# Substitutions in a minibinder against HicA

The target is the HicA protein from Microbacteriaceae.

Target sequence: MTDATEPLHVSQHHRTTLEHIERHPTTHNLEWNDVIGLLDEIADVREEHDGKFVVKLGEGRIVLTKPKHKDVDEQMVLDLRHLLHNAGYNSEKK

Starting binder sequence: SVNFFKSIAEEVRKGGGFSDVEREILDLLIPVMLRRAEEDPNISSKDVMSSMMEASDEYYEANGGSDEVFDASYKVLTAFRQAMEDNQ

Folding the sequences together gives this model.
Amino acid sequence: MTDATEPLHVSQHHRTTLEHIERHPTTHNLEWNDVIGLLDEIADVREEHDGKFVVKLGEGRIVLTKPKHKDVDEQMVLDLRHLLHNAGYNSEKK
Amino acid sequence: SVNFFKSIAEEVRKGGGFSDVEREILDLLIPVMLRRAEEDPNISSKDVMSSMMEASDEYYEANGGSDEVFDASYKVLTAFRQAMEDNQ
Repeated sequence: MTDATEPLHVSQHHRTTLEHIERHPTTHNLEWNDVIGLLDEIADVREEHDGKFVVKLGEGRIVLTKPKHKDVDEQMVLDLRHLLHNAGYNSEKK
Repeated sequence: SVNFFKSIAEEVRKGGGFSDVEREILDLLIPVMLRRAEEDPNISSKDVMSSMMEASDEYYEANGGSDEVFDASYKVLTAFRQAMEDNQ
């Protein structure tokens, strides 16, 4: 279900997701649904077949594969941190 | 075992192609990895990676939060993760 008209609490929830990606070693609890929800708000996300998602944010572009489980793995966390940082999201949260 | 992680450290260091900042981060992270492996002989590569990410975050903050340090950390951490994956 897509709900582009209800952003009321989206920035706080997505801010929590950003913090989990950027600063917390507990990112092993980072769920795919939270990641993709954040990226849908701030980036150009295009779903392809087989669970692949092309994400363009700022000048960065990556391809994410939806994991078999609900949690993302450590390599996806590293890639997300890099994408977000290069787009300027990391510098304000020091 | 600690010997596995010693071989990972050697592989990453030997690979080359690192800038001065990247080498500084690599030299910071190798002791972190090896200490964790010595403290817990059954430690997983995932837990070792988490410890190295924490150490790199501390270094990033201690160095003023520069983009250069952040990019260097990403490159070095990716190299460690790739080496571990290739040798499992």

All structures and binding effects described here are predicted rather than measured.

## Gly64Trp and Tyr74Met

The candidate combining Gly64Trp and Tyr74Met shows a large loss of predicted affinity and is discarded. In the starting binder, the loop residue Gly64 has no stable contact with HicA, whereas Tyr74, in helix 4, lies against target Leu78 and His82 and hydrogen-bonds to Asp79. The candidate cannot be placed reliably on the target. Losing the tyrosine's ring and hydroxyl is a plausible cause, but so is replacing a flexible glycine with bulky tryptophan.

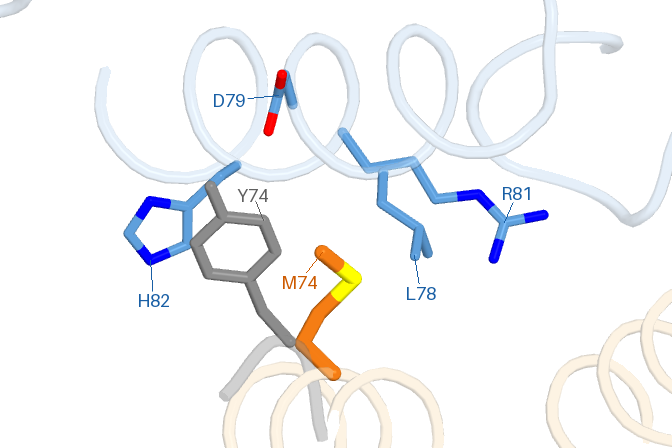
Tyr74Met, with the old side chain in gray, the new one in orange, and target Leu78, Asp79, Arg81 and His82 in blue. The close-ups each come from a single predicted structure, whose polar contacts are dashed; the text follows the consensus of the predictions, so the two can differ.

## Arg81Lys

In the Arg81Lys candidate, predicted recognition of the target is essentially unchanged. Binder Arg81, in helix 4, rests against target Glu74 and Gln75 and hydrogen-bonds to the latter. Lysine gives up Gln75 for a salt bridge with Glu74, while binder Glu85 approaches the similarly charged target Asp73. These changes appear to cancel, and the starting design is retained.

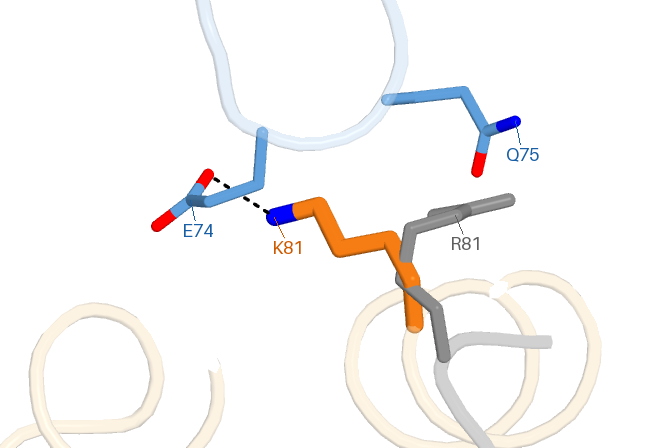
Arg81Lys beside target Glu74 and Gln75.

## Asp67Leu

Asp67Leu is predicted to impair binding and is not kept. The aspartate, in binder helix 4, touches target His85 and forms a hydrogen bond with it. A leucine side chain cannot make that bond, which may be why no dependable binding arrangement emerges.

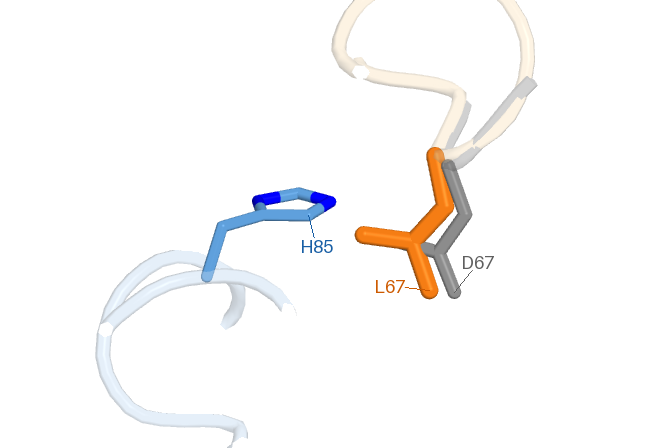
Asp67Leu near target His85, with the candidate superimposed on the earlier design's pose.

## Lys46Arg and Asp57Tyr

Together, Lys46Arg and Asp57Tyr bring a gain in predicted affinity, giving the best design so far. Both lie in binder helix 3. Where Lys46 only touches target Glu74, arginine forms a salt bridge with it and also reaches target His28, adding packing and a hydrogen bond. Tyr57 exchanges the aspartate's salt bridge to target Arg81 for contact with target His24.

Nearby, binder Met53 gains contacts with target Thr26 and Glu74, and binder Glu54 gains a hydrogen bond to target His24. Fuller engagement of the target's His24–His28 loop may explain the gain, although this comparison cannot apportion it between the substitutions.

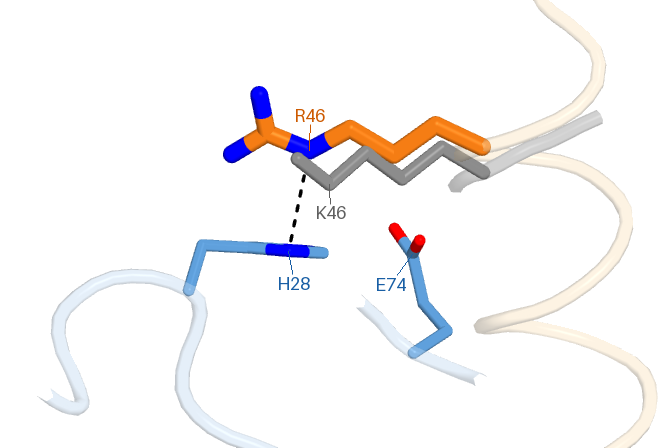
Lys46Arg with target His28 and Glu74.

## Glu54Gln

With Glu54Gln, modelled recognition is poorer, so glutamate stays. From binder helix 3, Glu54 lies against target His24 and Pro25 and hydrogen-bonds to His24 and to both the side chain and backbone of Thr26. Glutamine merely grazes Pro25, and binder Arg46 loses target His28. As the two side chains are similar in size, the loop seems to require the carboxylate, with its charge and two accepting oxygens.

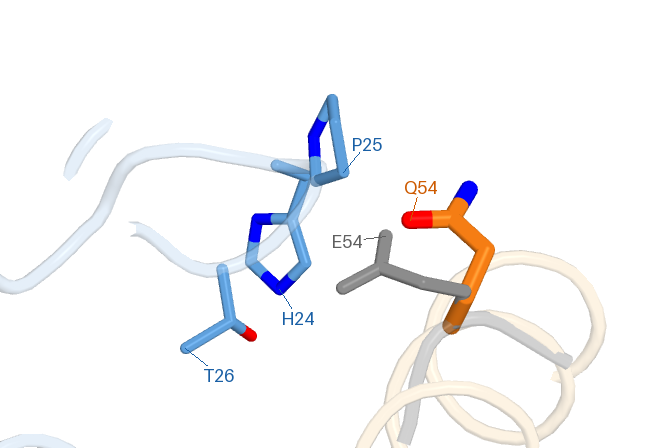
Glu54Gln alongside target His24, Pro25 and Thr26.

## Asp67Ile

Asp67Ile is expected to weaken binding and is set aside. Isoleucine sits against target His85 but lacks the aspartate's hydrogen bond, and binder Glu54 loses its packing with target His24. Like the leucine result, this suggests that nonpolar contact cannot replace a polar partner for His85.

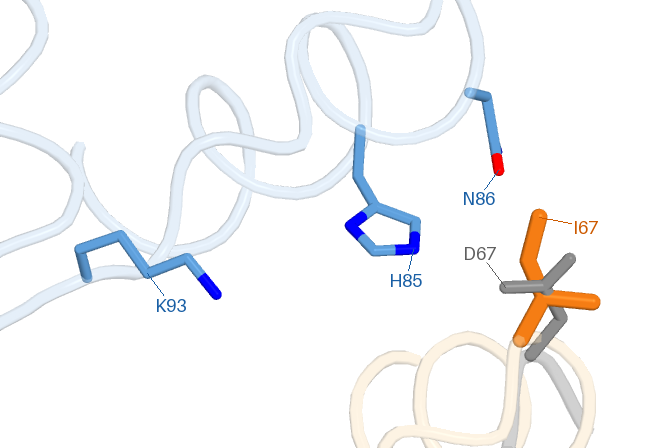
Asp67Ile with target His85, Asn86 and Lys93.

## Ser50His

Ser50His raises predicted affinity and is carried forward. The serine, in binder helix 3, hydrogen-bonds to target His28; histidine instead fits against both Thr26 and His28. Its ring presumably covers enough additional loop surface to outweigh the lost bond.

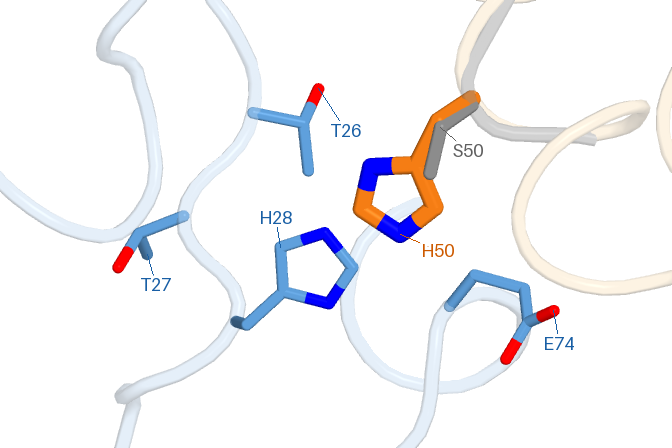
Ser50His among target Thr26, Thr27, His28 and Glu74.

## Thr78Ser

In the Thr78Ser candidate, computed recognition is much poorer, and threonine is retained. Thr78, in binder helix 4, hydrogen-bonds to target Gln75, whereas serine only brushes target Leu78. Binder Met53 also loses target Thr26 and Leu78, and binder Asp71 loses its hydrogen bond to target His82. Serine still has a hydroxyl, so threonine's methyl group may orient the bond and help seat the surrounding interface.

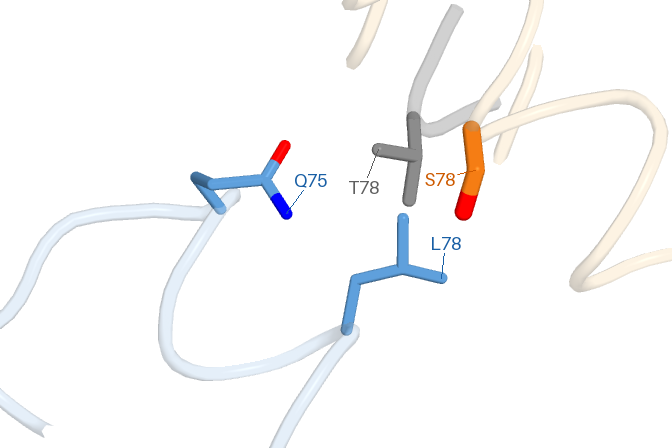
Thr78Ser beside target Gln75 and Leu78.

## Tyr57Asp

The reversion Tyr57Asp is predicted to impair binding and is dropped. Aspartate recovers the salt bridge with target Arg81, but binder positions 54 and 57 both lose target His24, and binder Met53 shifts from target Thr26 to Pro25 and Val77. This single substitution shows that Tyr57 contributes in its own right, perhaps by holding the target histidine where binder Glu54 can reach it.

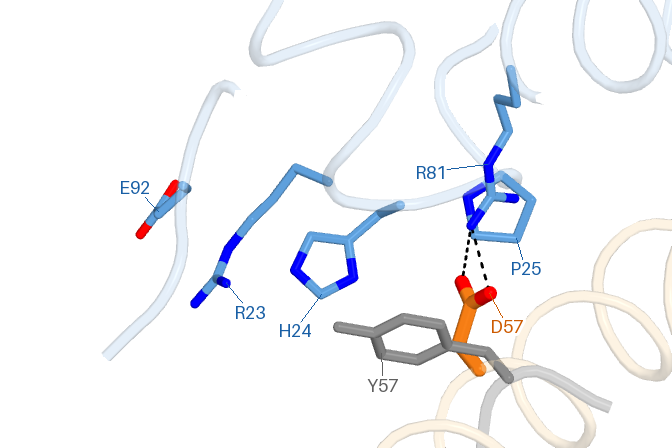
Tyr57Asp with target Arg23, His24, Pro25, Arg81 and Glu92.

## Asp67Asn

Asp67Asn leaves predicted affinity about level with the best design so far, which keeps its aspartate. Asparagine preserves the hydrogen bond to target His85. Set beside leucine and isoleucine, it suggests that this binder position depends more on hydrogen bonding than on negative charge.

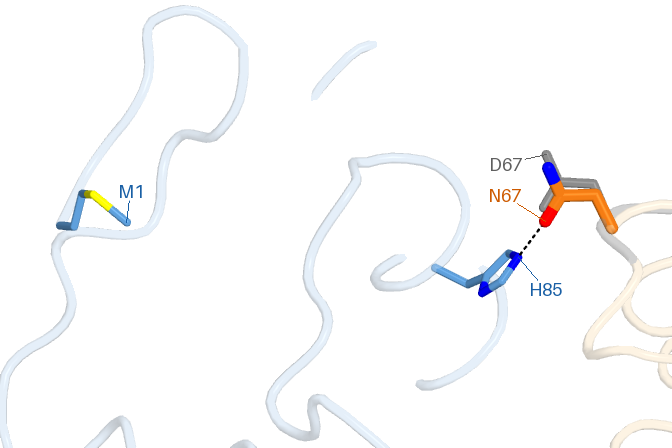
Asp67Asn with target Met1 and His85.

## Met53Ala and Asp67Trp

With Met53Ala and Asp67Trp, predicted recognition is far poorer, and neither is adopted. Met53, in binder helix 3, spans target Thr26, Glu74 and Leu78, while binder Asp67 bonds to target His85. No reliable complex is obtained for the candidate. Alanine could leave a cavity and tryptophan could disrupt the polar contact, but their effects cannot be separated.

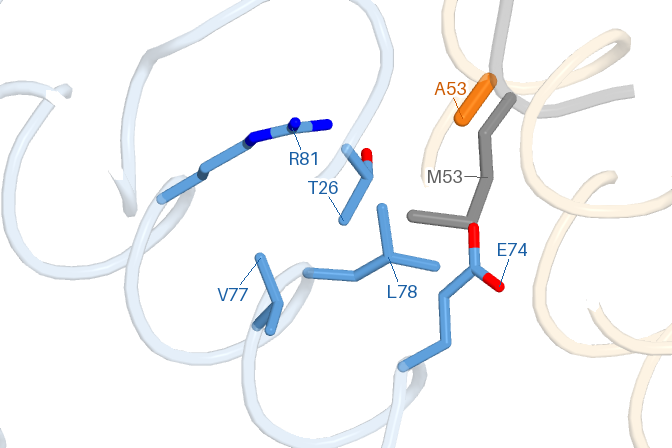
Met53Ala among target Thr26, Glu74, Val77, Leu78 and Arg81.

## Asp47Ala

Asp47Ala is expected to make little difference to binding and is not carried forward. Neither side chain at this position in binder helix 3 contacts the target consistently, which fits the neutral result. Binder Arg46 loses a hydrogen bond to target His28, apparently at little cost.

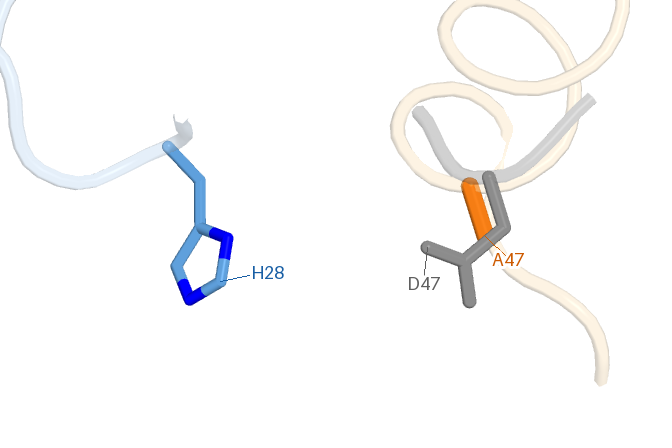
Asp47Ala shown with target His28.

## Arg81Tyr

Arg81Tyr yields a gain in predicted affinity and joins the best design so far. In this background, binder Arg81 forms salt bridges with target Asp73 and Glu74 and touches Glu74 and Gln75. Tyrosine lies across all three and hydrogen-bonds to Asp73. Binder Met53 also gains target Val77, and the hydrogen bond from binder Arg46 moves to the backbone of target His28. Although this patch is acidic, a broad ring bearing a hydroxyl seems to suit it better than a flexible positive side chain.

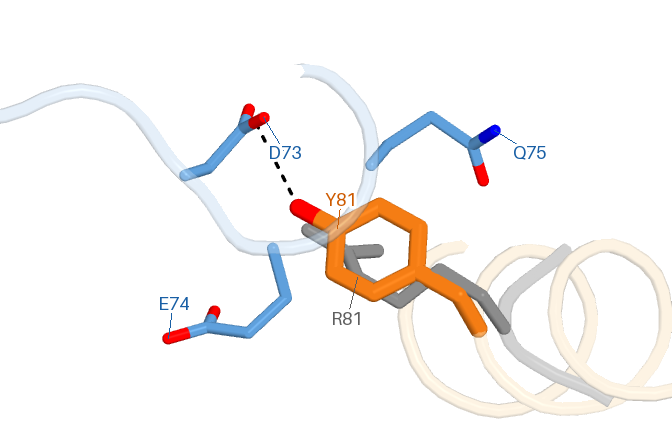
Arg81Tyr beside target Asp73, Glu74 and Gln75.

## Glu54Leu and Phe70Tyr

In the candidate carrying Glu54Leu and Phe70Tyr, modelled recognition falls sharply, and both are rejected. Leucine contacts target Arg23 in place of the glutamate's hydrogen-bond network, and binder Arg46 and His50 lose target His28. In binder helix 4, Phe70 meets target Arg81, His82 and His85; tyrosine keeps only Arg81 and His85. The glutamine result makes the missing carboxylate a likely contributor, but the added hydroxyl at position 70 may also carry a cost.

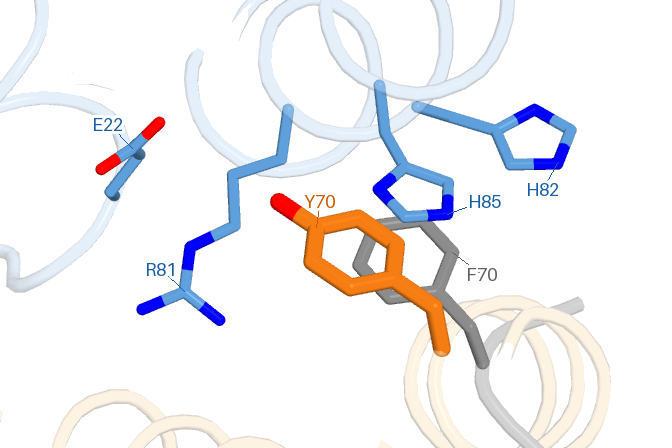
Phe70Tyr with target Glu22, Arg81, His82 and His85.

## Glu54Asn

Glu54Asn is predicted to weaken binding, so glutamate again remains. Asparagine only skims target Arg23, His24 and Pro25. Binder Arg46 moves from target His28 to Asn29, and binder His50 from target Thr26 to Pro25. Shorter and neutral, asparagine appears unable to anchor the loop as glutamate does.

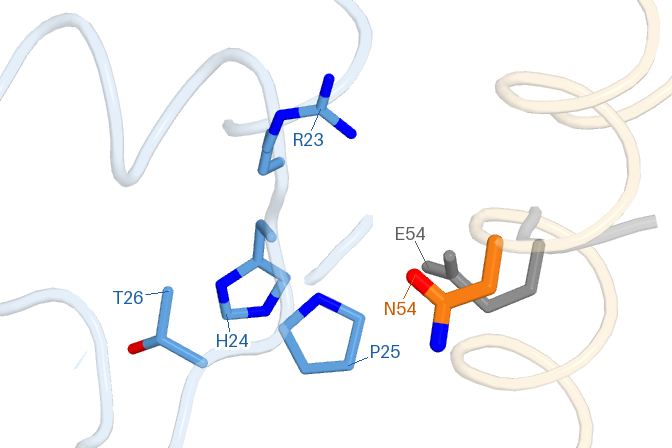
Glu54Asn alongside target Arg23, His24, Pro25 and Thr26.

## Tyr57Leu

Tyr57Leu lowers predicted affinity and is discarded. In the best design so far, Tyr57 rests on target His24 and hydrogen-bonds to target Glu92. Leucine contacts target Arg23 instead, and binder Arg46 and His50 lose target His28. Since neither aspartate nor leucine matches tyrosine, its aromatic ring, possibly aided by the hydroxyl, seems to matter.

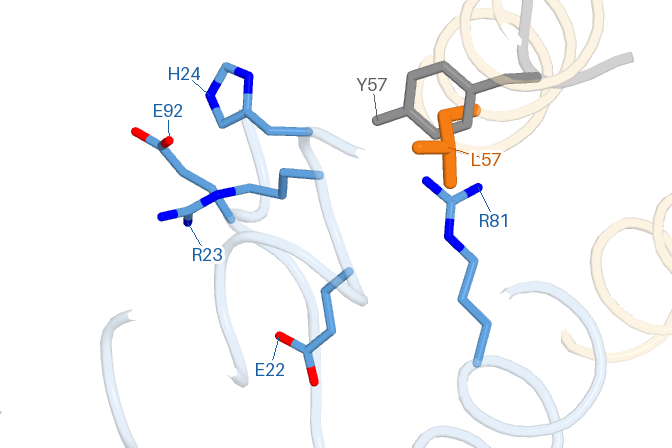
Tyr57Leu with target Glu22, Arg23, His24, Arg81 and Glu92.

## Met53Gln

With Met53Gln, computed recognition is much poorer, and methionine is kept. Binder Met53 nestles among target Thr26, Glu74, Val77 and Leu78. Glutamine touches target His24 and Leu78 and hydrogen-bonds to target Glu74 and Arg81, but gives up Thr26 and Val77, while binder Arg46 and His50 lose target His28. The new polar bonds apparently do not compensate for the lost packing.

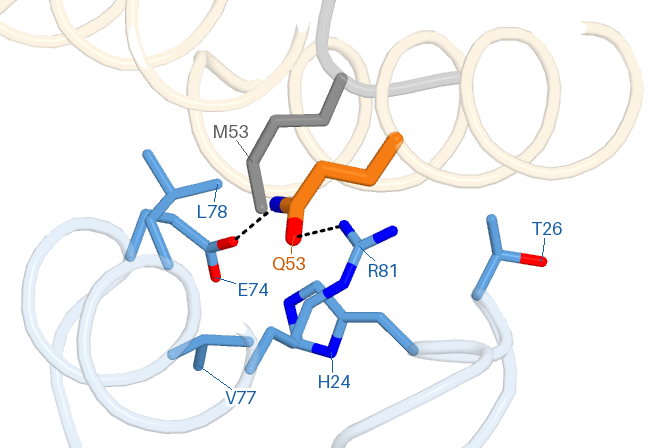
Met53Gln among target His24, Thr26, Glu74, Val77, Leu78 and Arg81.

## Met53Arg and Glu54Lys

Met53Arg with Glu54Lys is expected to impair binding severely, and the pair is not adopted. No convincing bound arrangement is found. Arginine brings charge to a site that faces target Val77 and Leu78, and lysine replaces the carboxylate that bonds to target His24 and Thr26. Either or both could be responsible.

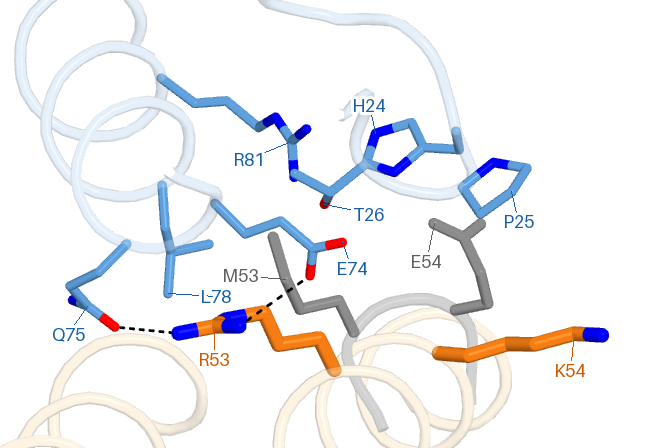
Met53Arg and Glu54Lys with target His24, Pro25, Thr26, Glu74, Gln75, Leu78 and Arg81.

## Lys46Arg, Ser50His, Asp57Tyr and Arg81Tyr combined

The best design overall carries these four substitutions. Its interface is modelled with confidence, and its predicted binding is far better than that of the starting design.

Final binder sequence: SVNFFKSIAEEVRKGGGFSDVEREILDLLIPVMLRRAEEDPNISSRDVMHSMMEASYEYYEANGGSDEVFDASYKVLTAFYQAMEDNQ

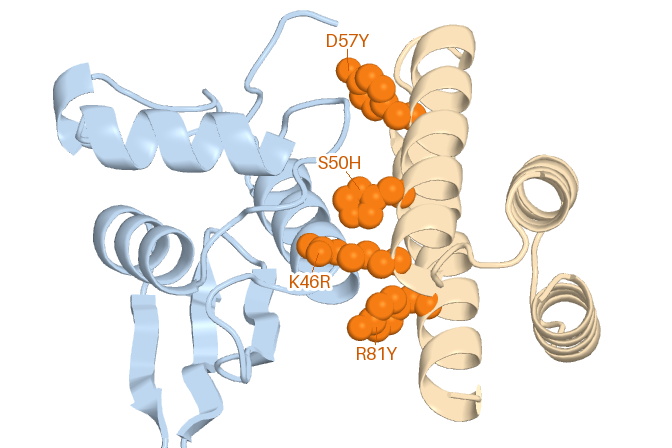
The final complex, with the target in pale blue, the binder in pale orange, and side chains that differ from the start as orange spheres.

## What the predictions favor against HicA

The predictions favor a binder whose helix 3 holds the target's His24–His28 loop. This calls for nonpolar methionine at position 53, linking the loop to target Val77 and Leu78, and glutamate at 54, bonding to target His24 and Thr26. Rings are preferred on either side, histidine at 50 and tyrosine at 57. Arginine at 46 bridges target His28 and Glu74, although its benefit is not isolated.

On binder helix 4, they favor aspartate or asparagine at 67 for target His85, threonine at 78 for target Gln75, and tyrosine at 81 across target Asp73 to Gln75. Binder Phe70, Asp71, Tyr74 and Leu77 cover the target helix from Leu78 to His85 and seem worth preserving, though none is varied alone.

The models argue against polar replacement of binder Met53, loss of the carboxylate at 54, aspartate or leucine at 57, aliphatic residues at 67, and serine at 78. They also disfavor new salt bridges or hydrogen bonds that come at the expense of close packing against the target loop.